Substitutions in a nanobody designed against a HicA family toxin

The starting design was a 125-residue nanobody that had no reliable modelled pose on its target, a bacterial addiction module toxin of the HicA family. All structures and binding outcomes here were predicted by computer, not measured.

Target sequence: MKARALLARIRTKRQNVRFSDFVALIEALGFTFDRQRGSHRAYRHPCGAVLNIQESGGEAKSYQVVQLLQAVDAYGLTLK

Starting nanobody: EVQLQASGGGFVQPGGSLRLSCAASGYTLSILHVGWFRQAPGKEREFVSAIRGGDSTETYYADSVKGRFTISRDNSKNTVYLQMNSLRAEDTATYYCAPAKRVRGRFSAAGANYWGQGTQVTVSS

This is the structural model for those sequences.
Amino acid sequence: MKARALLARIRTKRQNVRFSDFVALIEALGFTFDRQRGSHRAYRHPCGAVLNIQESGGEAKSYQVVQLLQAVDAYGLTLK
Amino acid sequence: EVQLQASGGGFVQPGGSLRLSCAASGYTLSILHVGWFRQAPGKEREFVSAIRGGDSTETYYADSVKGRFTISRDNSKNTVYLQMNSLRAEDTATYYCAPAKRVRGRFSAAGANYWGQGTQVTVSS
């Protein structure tokens, strides 16, 4: 699913988000990989937002999707 | 949808102390830089203090408050605090908390749509 369509979709449905699509979305919003500790990946945005994400069965966890939306709203993030 | 609410203000004599709280319902503060800002009547809103997001404990202060104010975070309560000691008349202002943005070592509020009503701090004899 393309980043713009996924961003719109997750505002109403946070489940069943492919992890690869989620990573592509957070990168399209300007996050970059910072570090990995075990299965957790930390991504950082120049604005100061931080996301710690972990794949679950090929999908992003719902609470991580919510945290992305919170960062988007707090910082007014837009797709590149 | 982002609502950061400052509370804990009041009237205090010079040299006194207050602790302000910044809370959010349904929002994870630990994913943000959180900043304190203040505005006195007729003046521009100015930066006071910030705490870094993530698992960092890095803190920042305006020169005018260094050594007197301490910012802290309690992630179990999803709350950021500002301990204000040795208060002065010039600290009188409405205090706000907001997501903070850092660019080249300077802090500003991340946008205009998250300011609450703030909390009034009045330092007067």
């Amino acid at each position: 699913m393309k980043a713009r369509a996924l961003l719109a979709r997750i505002r109403t449905k946070r489940q069943n988000v492919r992890f690869s699509d989620f990573v592509a979305l957070i990168e399209a919003l300007g996050f970059t990989f910072d570090r990995q500790r075990g299965s957790h990946r930390a991504y950082r945005h120049p604005c100061g937002a931080v996301l710690n994400i972990q794949e679950s069965g090929g999908e992003a966890k719902s609470y991580q999707v919510v945290q992305l939306l919170q960062a988007v709203d707090a910082y007014g993030l837009t797709l590149k | 949808e982002v609502q950061l609410q400052a509370s804990g203000g009041g009237f205090v004599q010079p040299g006194g102390s207050l602790r302000l709280s910044c809370a959010a319902s349904g929002y994870t503060l630990s994913i943000l830089h959180v900043g304190w800002f203040r505005q006195a009547p007729g003046k521009e809103r100015e930066f006071v203090s910030a705490i870094r997001g993530g698992d960092s404990t890095e803190t920042y202060y305006a020169d005018s408050v260094k050594g007197r104010f301490t910012i802290s975070r309690d992630n179990s309560k999803n709350t950021v605090y500002l301990q204000m000691n040795s208060l002065r008349a010039e600290d009188t202002a409405t205090y706000y908390c907001a997501p903070a943005k850092r660019v080249r070592g300077r802090f500003s509020a991340a946008g205009a749509n998250y300011w609450g009503q703030g909390t009034q701090v009045t330092v007067s004899s």

Residues are numbered sequentially along each chain, not by an antibody scheme. Every substitution was made in the nanobody, on the best design so far, called the current lead.

The first trial made His33→Asn in CDR1, where the histidine had no assignable contacts. The variant was predicted to bind more strongly than the starting design and became the current lead. A defined pose emerged, with Asn33 against target Gly48 and its backbone hydrogen-bonded to target Tyr75. Why histidine had not supported this pose was unclear.

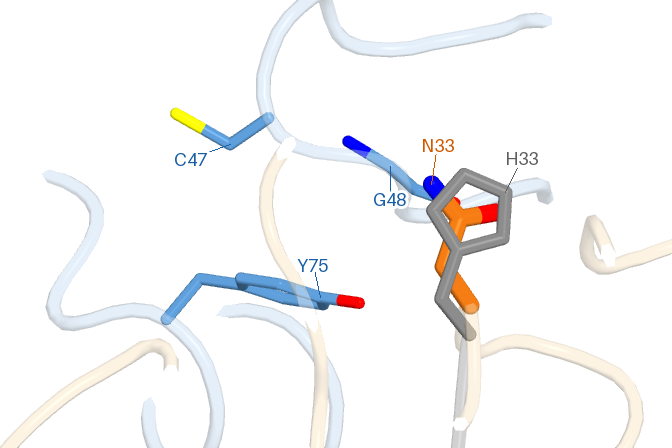
His33→Asn near target Cys47, Gly48 and Tyr75, with the old side chain gray, the new one orange and target residues blue. These views use one predicted model apiece and draw its polar contacts as dashes; the discussion ignores those that don't recur across predictions.

Ile31→Thr changed a CDR1 residue that shared a backbone hydrogen bond with target Val50 and packed against target Gln67, Gln70 and Ala71. Against the current lead, it likely lost on binding. The pose became uncertain, perhaps because a polar hydroxyl suited this packing site poorly.

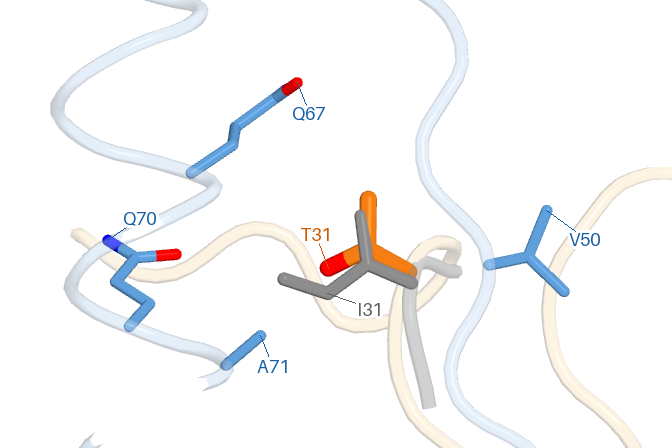
Ile31→Thr with target Val50, Gln67, Gln70 and Ala71.

Gly53→Leu altered a CDR2 residue whose backbone hydrogen-bonded to target Arg44. Of the two designs, the current lead was the better predicted binder. The variant had no dependable pose; the loop may have needed glycine's small size or backbone freedom.

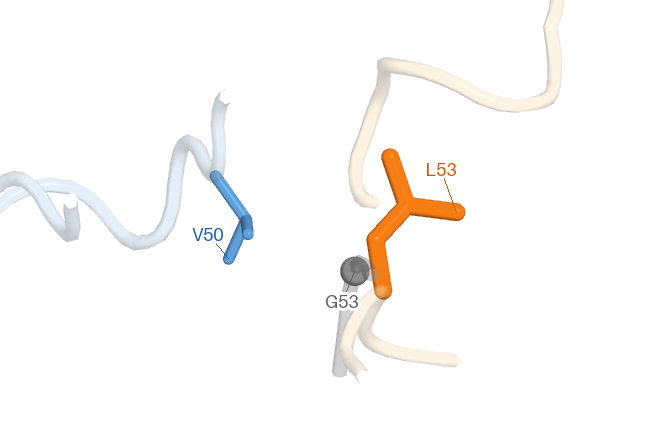
Gly53→Leu beside target Val50.

Pro99→Tyr replaced a CDR3 proline that only grazed target Tyr75. Predicted binding was weaker than the current lead's. No clear pose remained, suggesting that proline helped shape the loop or that tyrosine did not fit.

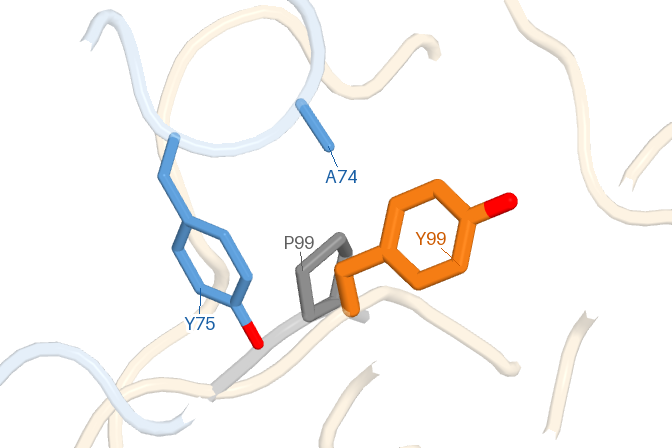
Pro99→Tyr near target Ala74 and Tyr75.

Arg102→Lys changed a CDR3 residue that brushed target Pro46 and Cys47. It likely tied with the current lead on binding and was not kept. The lysine made no lasting target contact, so the arginine's light touch had probably contributed little.

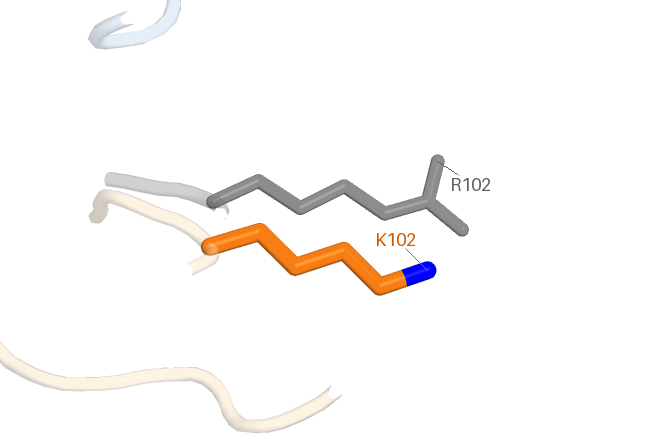
Arg102→Lys, with no target residue close enough to be drawn.

Ile31→Tyr revisited the residue that bonded to target Val50 and lay against the helix bearing target Gln67, Gln70 and Ala71. The current lead was the better predicted binder by a wide margin. The pose was no longer well defined, plausibly because the aromatic ring was too large for the space between strand and helix.

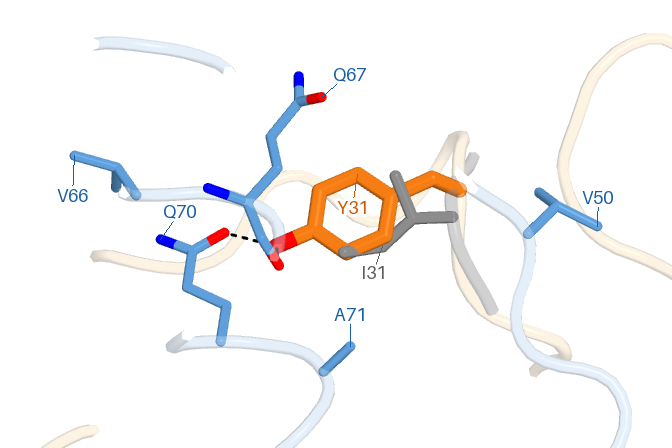
Ile31→Tyr among target Val50, Val66, Gln67, Gln70 and Ala71.

Tyr27→Asn removed a CDR1 ring that rested on target Gln70. Modelled binding was weaker than the current lead's, and the variant could not be placed reliably. The short amide probably could not replace the ring's broad packing surface.

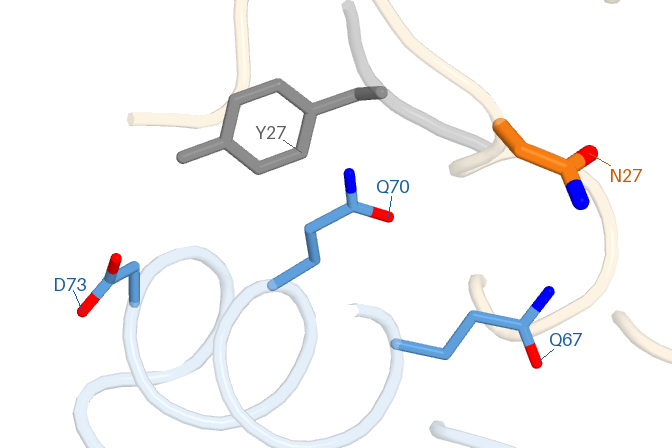
Tyr27→Asn near target Gln67, Gln70 and Asp73, with the variant laid onto the earlier design's pose.

Asn33→Tyr changed the residue that packed on target Gly48 and bonded through its backbone to target Tyr75. It likely tied on binding, and Asn33 stayed. Tyrosine preserved both contacts and also reached target Cys47. Since so large a ring was tolerated, bulk alone seemed an unlikely explanation for histidine's poorer showing.

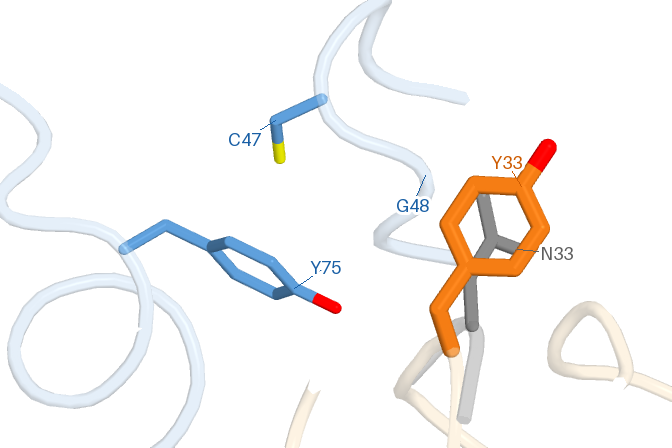
Asn33→Tyr with target Cys47, Gly48 and Tyr75.

Leu32→Val shortened a CDR1 side chain that packed against target Tyr75. The variant was the better predicted binder and became the current lead. Valine leaned on the same tyrosine, so the contacts did not explain the gain, though its compact, branched shape may have fitted more easily.

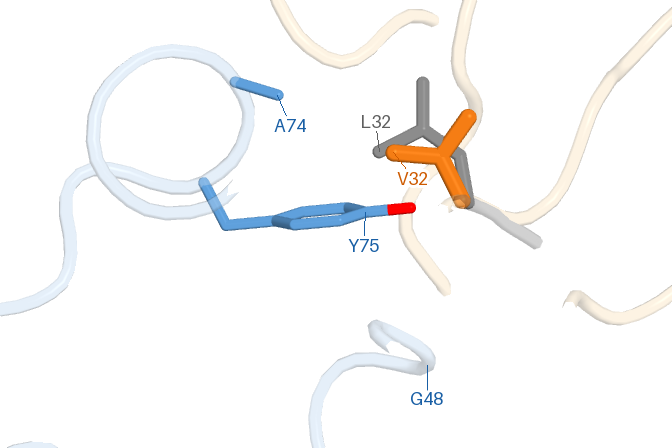
Leu32→Val near target Gly48, Ala74 and Tyr75.

Gly26→Ser/Ile31→Val combined two CDR1 substitutions. Gly26 had a backbone hydrogen bond to target Gln70, while Ile31 bonded to target Val50 and packed on target Gln67 and Gln70. Predicted binding was far stronger than the current lead's, and both were carried forward. Ser26 only skimmed Gln70, and Val31 kept the Val50 bond while packing on target Gln67 and Ala71. Nanobody Asn33 gained a side-chain hydrogen bond to target Tyr75, and nanobody Ala110 met target Ala74. The loop may have seated more snugly, but neither substitution could be credited alone.

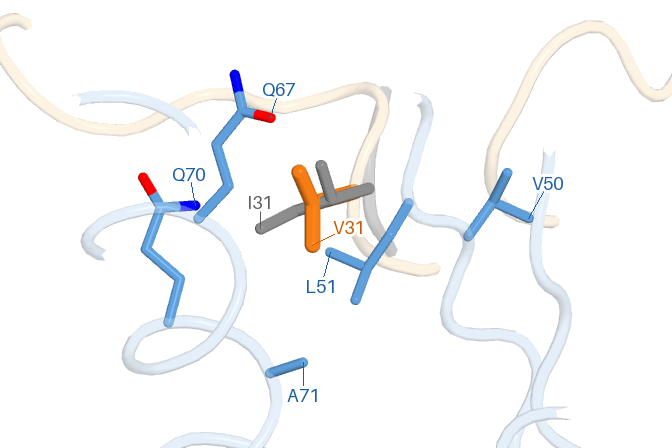
Ile31→Val with target Val50, Leu51, Gln67, Gln70 and Ala71.

Ala100→Ile enlarged a CDR3 residue whose backbone hydrogen-bonded to target Tyr75. Against the current lead, it likely lost heavily on binding. That bond survived, but Asn33 lost its side-chain bond to Tyr75 and Ala110 left target Ala74. Nanobody Val2, Ser26 and Tyr27 gained contacts at target Asp73 or Gln70, suggesting that the extra bulk had shifted the nanobody.

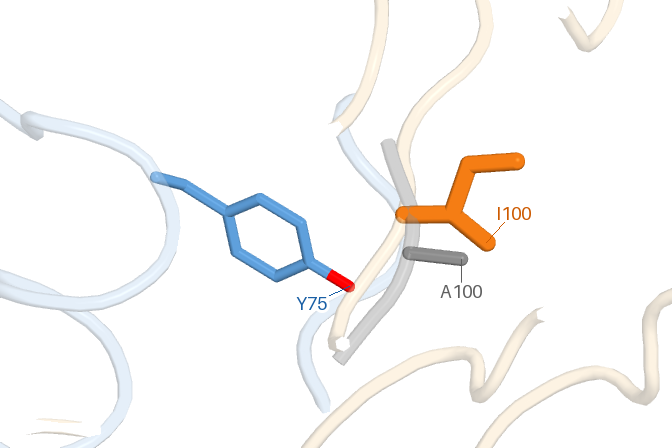
Ala100→Ile beside target Tyr75.

Tyr114→Thr replaced a CDR3 ring that packed on target Ala74. The current lead was by far the better predicted binder. Threonine had no persistent target contact, probably being too short. Although Ser26 and Ala110 gained contacts, Thr28 in CDR1 lost its hydrogen bond to target Gln67, and Asn33 lost its side-chain bonds to target Cys47 and Tyr75.

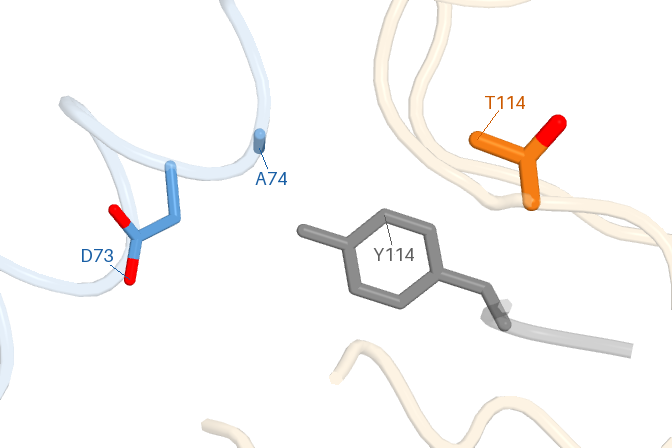
Tyr114→Thr near target Asp73 and Ala74.

Arg52→Glu reversed the charge of a CDR2 residue lying close to the similarly positive target Arg44. Computed binding was far weaker than the current lead's. Glutamate hardly reached Arg44 and formed no salt bridge, while the side-chain bonds from Thr28 to target Gln67 and Asn33 to target Tyr75 disappeared. Arginine may have supported the pose in a way its contacts did not reveal.

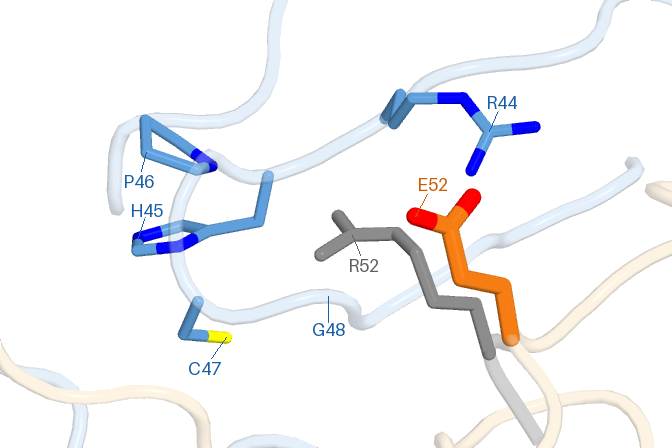
Arg52→Glu near the target stretch from Arg44 to Gly48.

Thr28→Leu/Asn33→Tyr replaced two polar CDR1 residues. Thr28 packed on target Gln67 and hydrogen-bonded to it and to target Gln70; Asn33 lay on target Gly48 and bonded to target Tyr75 and the target's Cys47 backbone. The pair likely lost on binding by a large margin. Leu28 only grazed target Gln70 and Ala74, while Tyr33 retained just the Gly48 packing and the backbone bond to Tyr75. Nanobody Tyr27 picked up target Tyr63, Val66 and Gln67, suggesting a displaced loop. Lost hydrogen bonds were a plausible cause, but blame could not be divided, since Tyr33 had been neutral only in an earlier lead.

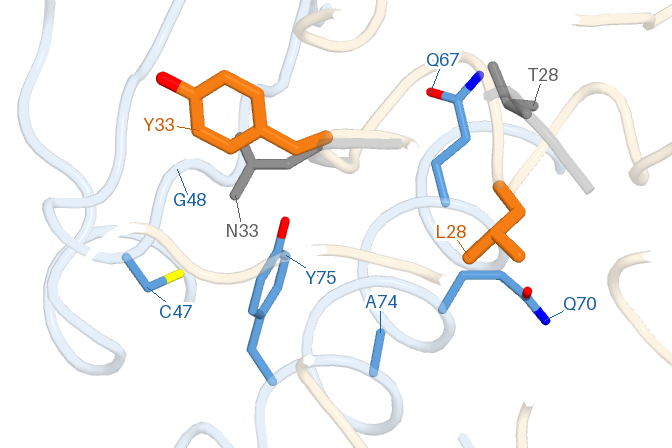
Thr28→Leu/Asn33→Tyr with target Cys47, Gly48, Gln67, Gln70, Ala74 and Tyr75.

Lys101→Leu changed a CDR3 residue lying against target Tyr75. The current lead was the better predicted binder. Leucine still packed there, but Asn33's side-chain bond to Tyr75 and Ala110's contact with target Ala74 were lost. Lysine's long, flexible chain may have accommodated the ring better.

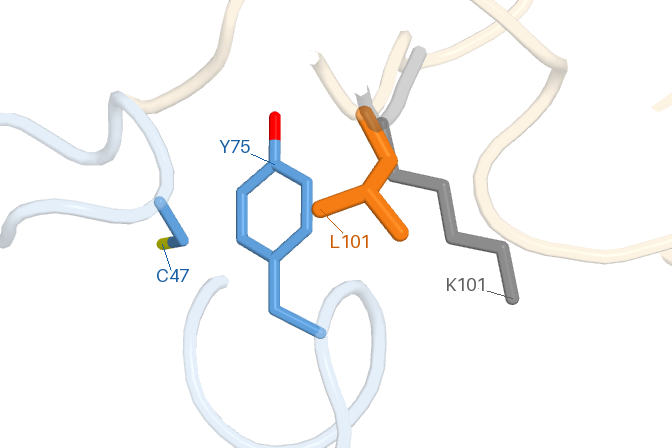
Lys101→Leu near target Cys47 and Tyr75.

Tyr27→Asn was tried again in the current lead, where the ring still rested on target Gln70. Predicted binding was far weaker. Asparagine made only glancing contact with target Gln67 and Gln70, and neighboring Thr28 lost its hold on both. New hydrogen bonds from nanobody Ser26 and Ser30 did not compensate, suggesting that the ring helped position CDR1.

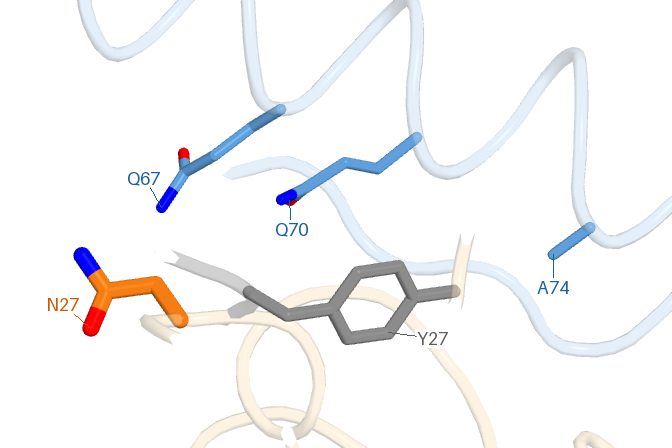
Tyr27→Asn with target Gln67, Gln70 and Ala74.

Ala100→Met placed a long, flexible side chain on the residue whose backbone bonded to target Tyr75. It likely lost badly to the current lead on binding. The backbone bond persisted, but the Thr28 and Asn33 side chains lost their bonds to target Gln67 and Tyr75, and Ala110 moved from target Ala74 to Tyr75. Together with isoleucine, this pointed to a lack of room, regardless of branching.

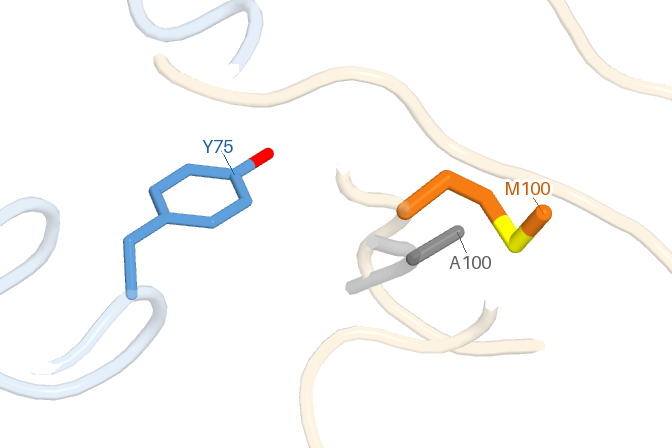
Ala100→Met beside target Tyr75.

The best design overall carried Gly26→Ser/Ile31→Val/Leu32→Val/His33→Asn, all in CDR1. It had a well-defined modelled interface and was predicted to bind far more strongly than the starting design.

Final nanobody: EVQLQASGGGFVQPGGSLRLSCAASSYTLSVVNVGWFRQAPGKEREFVSAIRGGDSTETYYADSVKGRFTISRDNSKNTVYLQMNSLRAEDTATYYCAPAKRVRGRFSAAGANYWGQGTQVTVSS

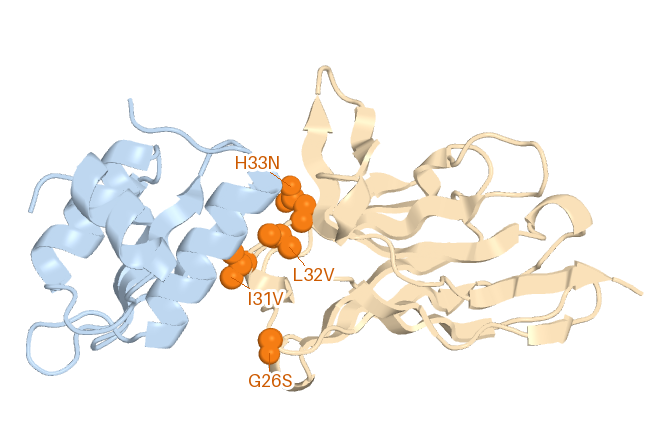
The whole final complex, with the target pale blue, the nanobody pale orange and side chains that differ from the start as orange spheres.

The predictions favored a binder that gripped the target's helix from Gln67 to Tyr75 and the neighboring stretch from Cys47 to Val50. In CDR1, they favored an aromatic ring at position 27 against target Gln70, and a small hydrogen-bonding residue at 28 for target Gln67, though 28 was never changed alone. Compact nonpolar side chains suited 31, whose backbone paired with target Val50, and 32, against target Tyr75. Asparagine at 33 linked target Cys47 and Tyr75, although tyrosine had matched it in an earlier lead.

In CDR3, the predictions favored a small Ala100 and a long Lys101 at target Tyr75, with Ala110 and the Tyr114 ring on target Ala74, while position 102 tolerated arginine or lysine. They argued against a polar or bulky residue at 31, added bulk at 53, 99 or 100, and trading the rings at 27 or 114 for short polar groups. They also disfavored reversing the charge of Arg52, despite its closeness to target Arg44. New contacts alone were a poor guide: the stronger predicted binder was repeatedly the one that preserved the hydrogen bonds of Thr28 and Asn33.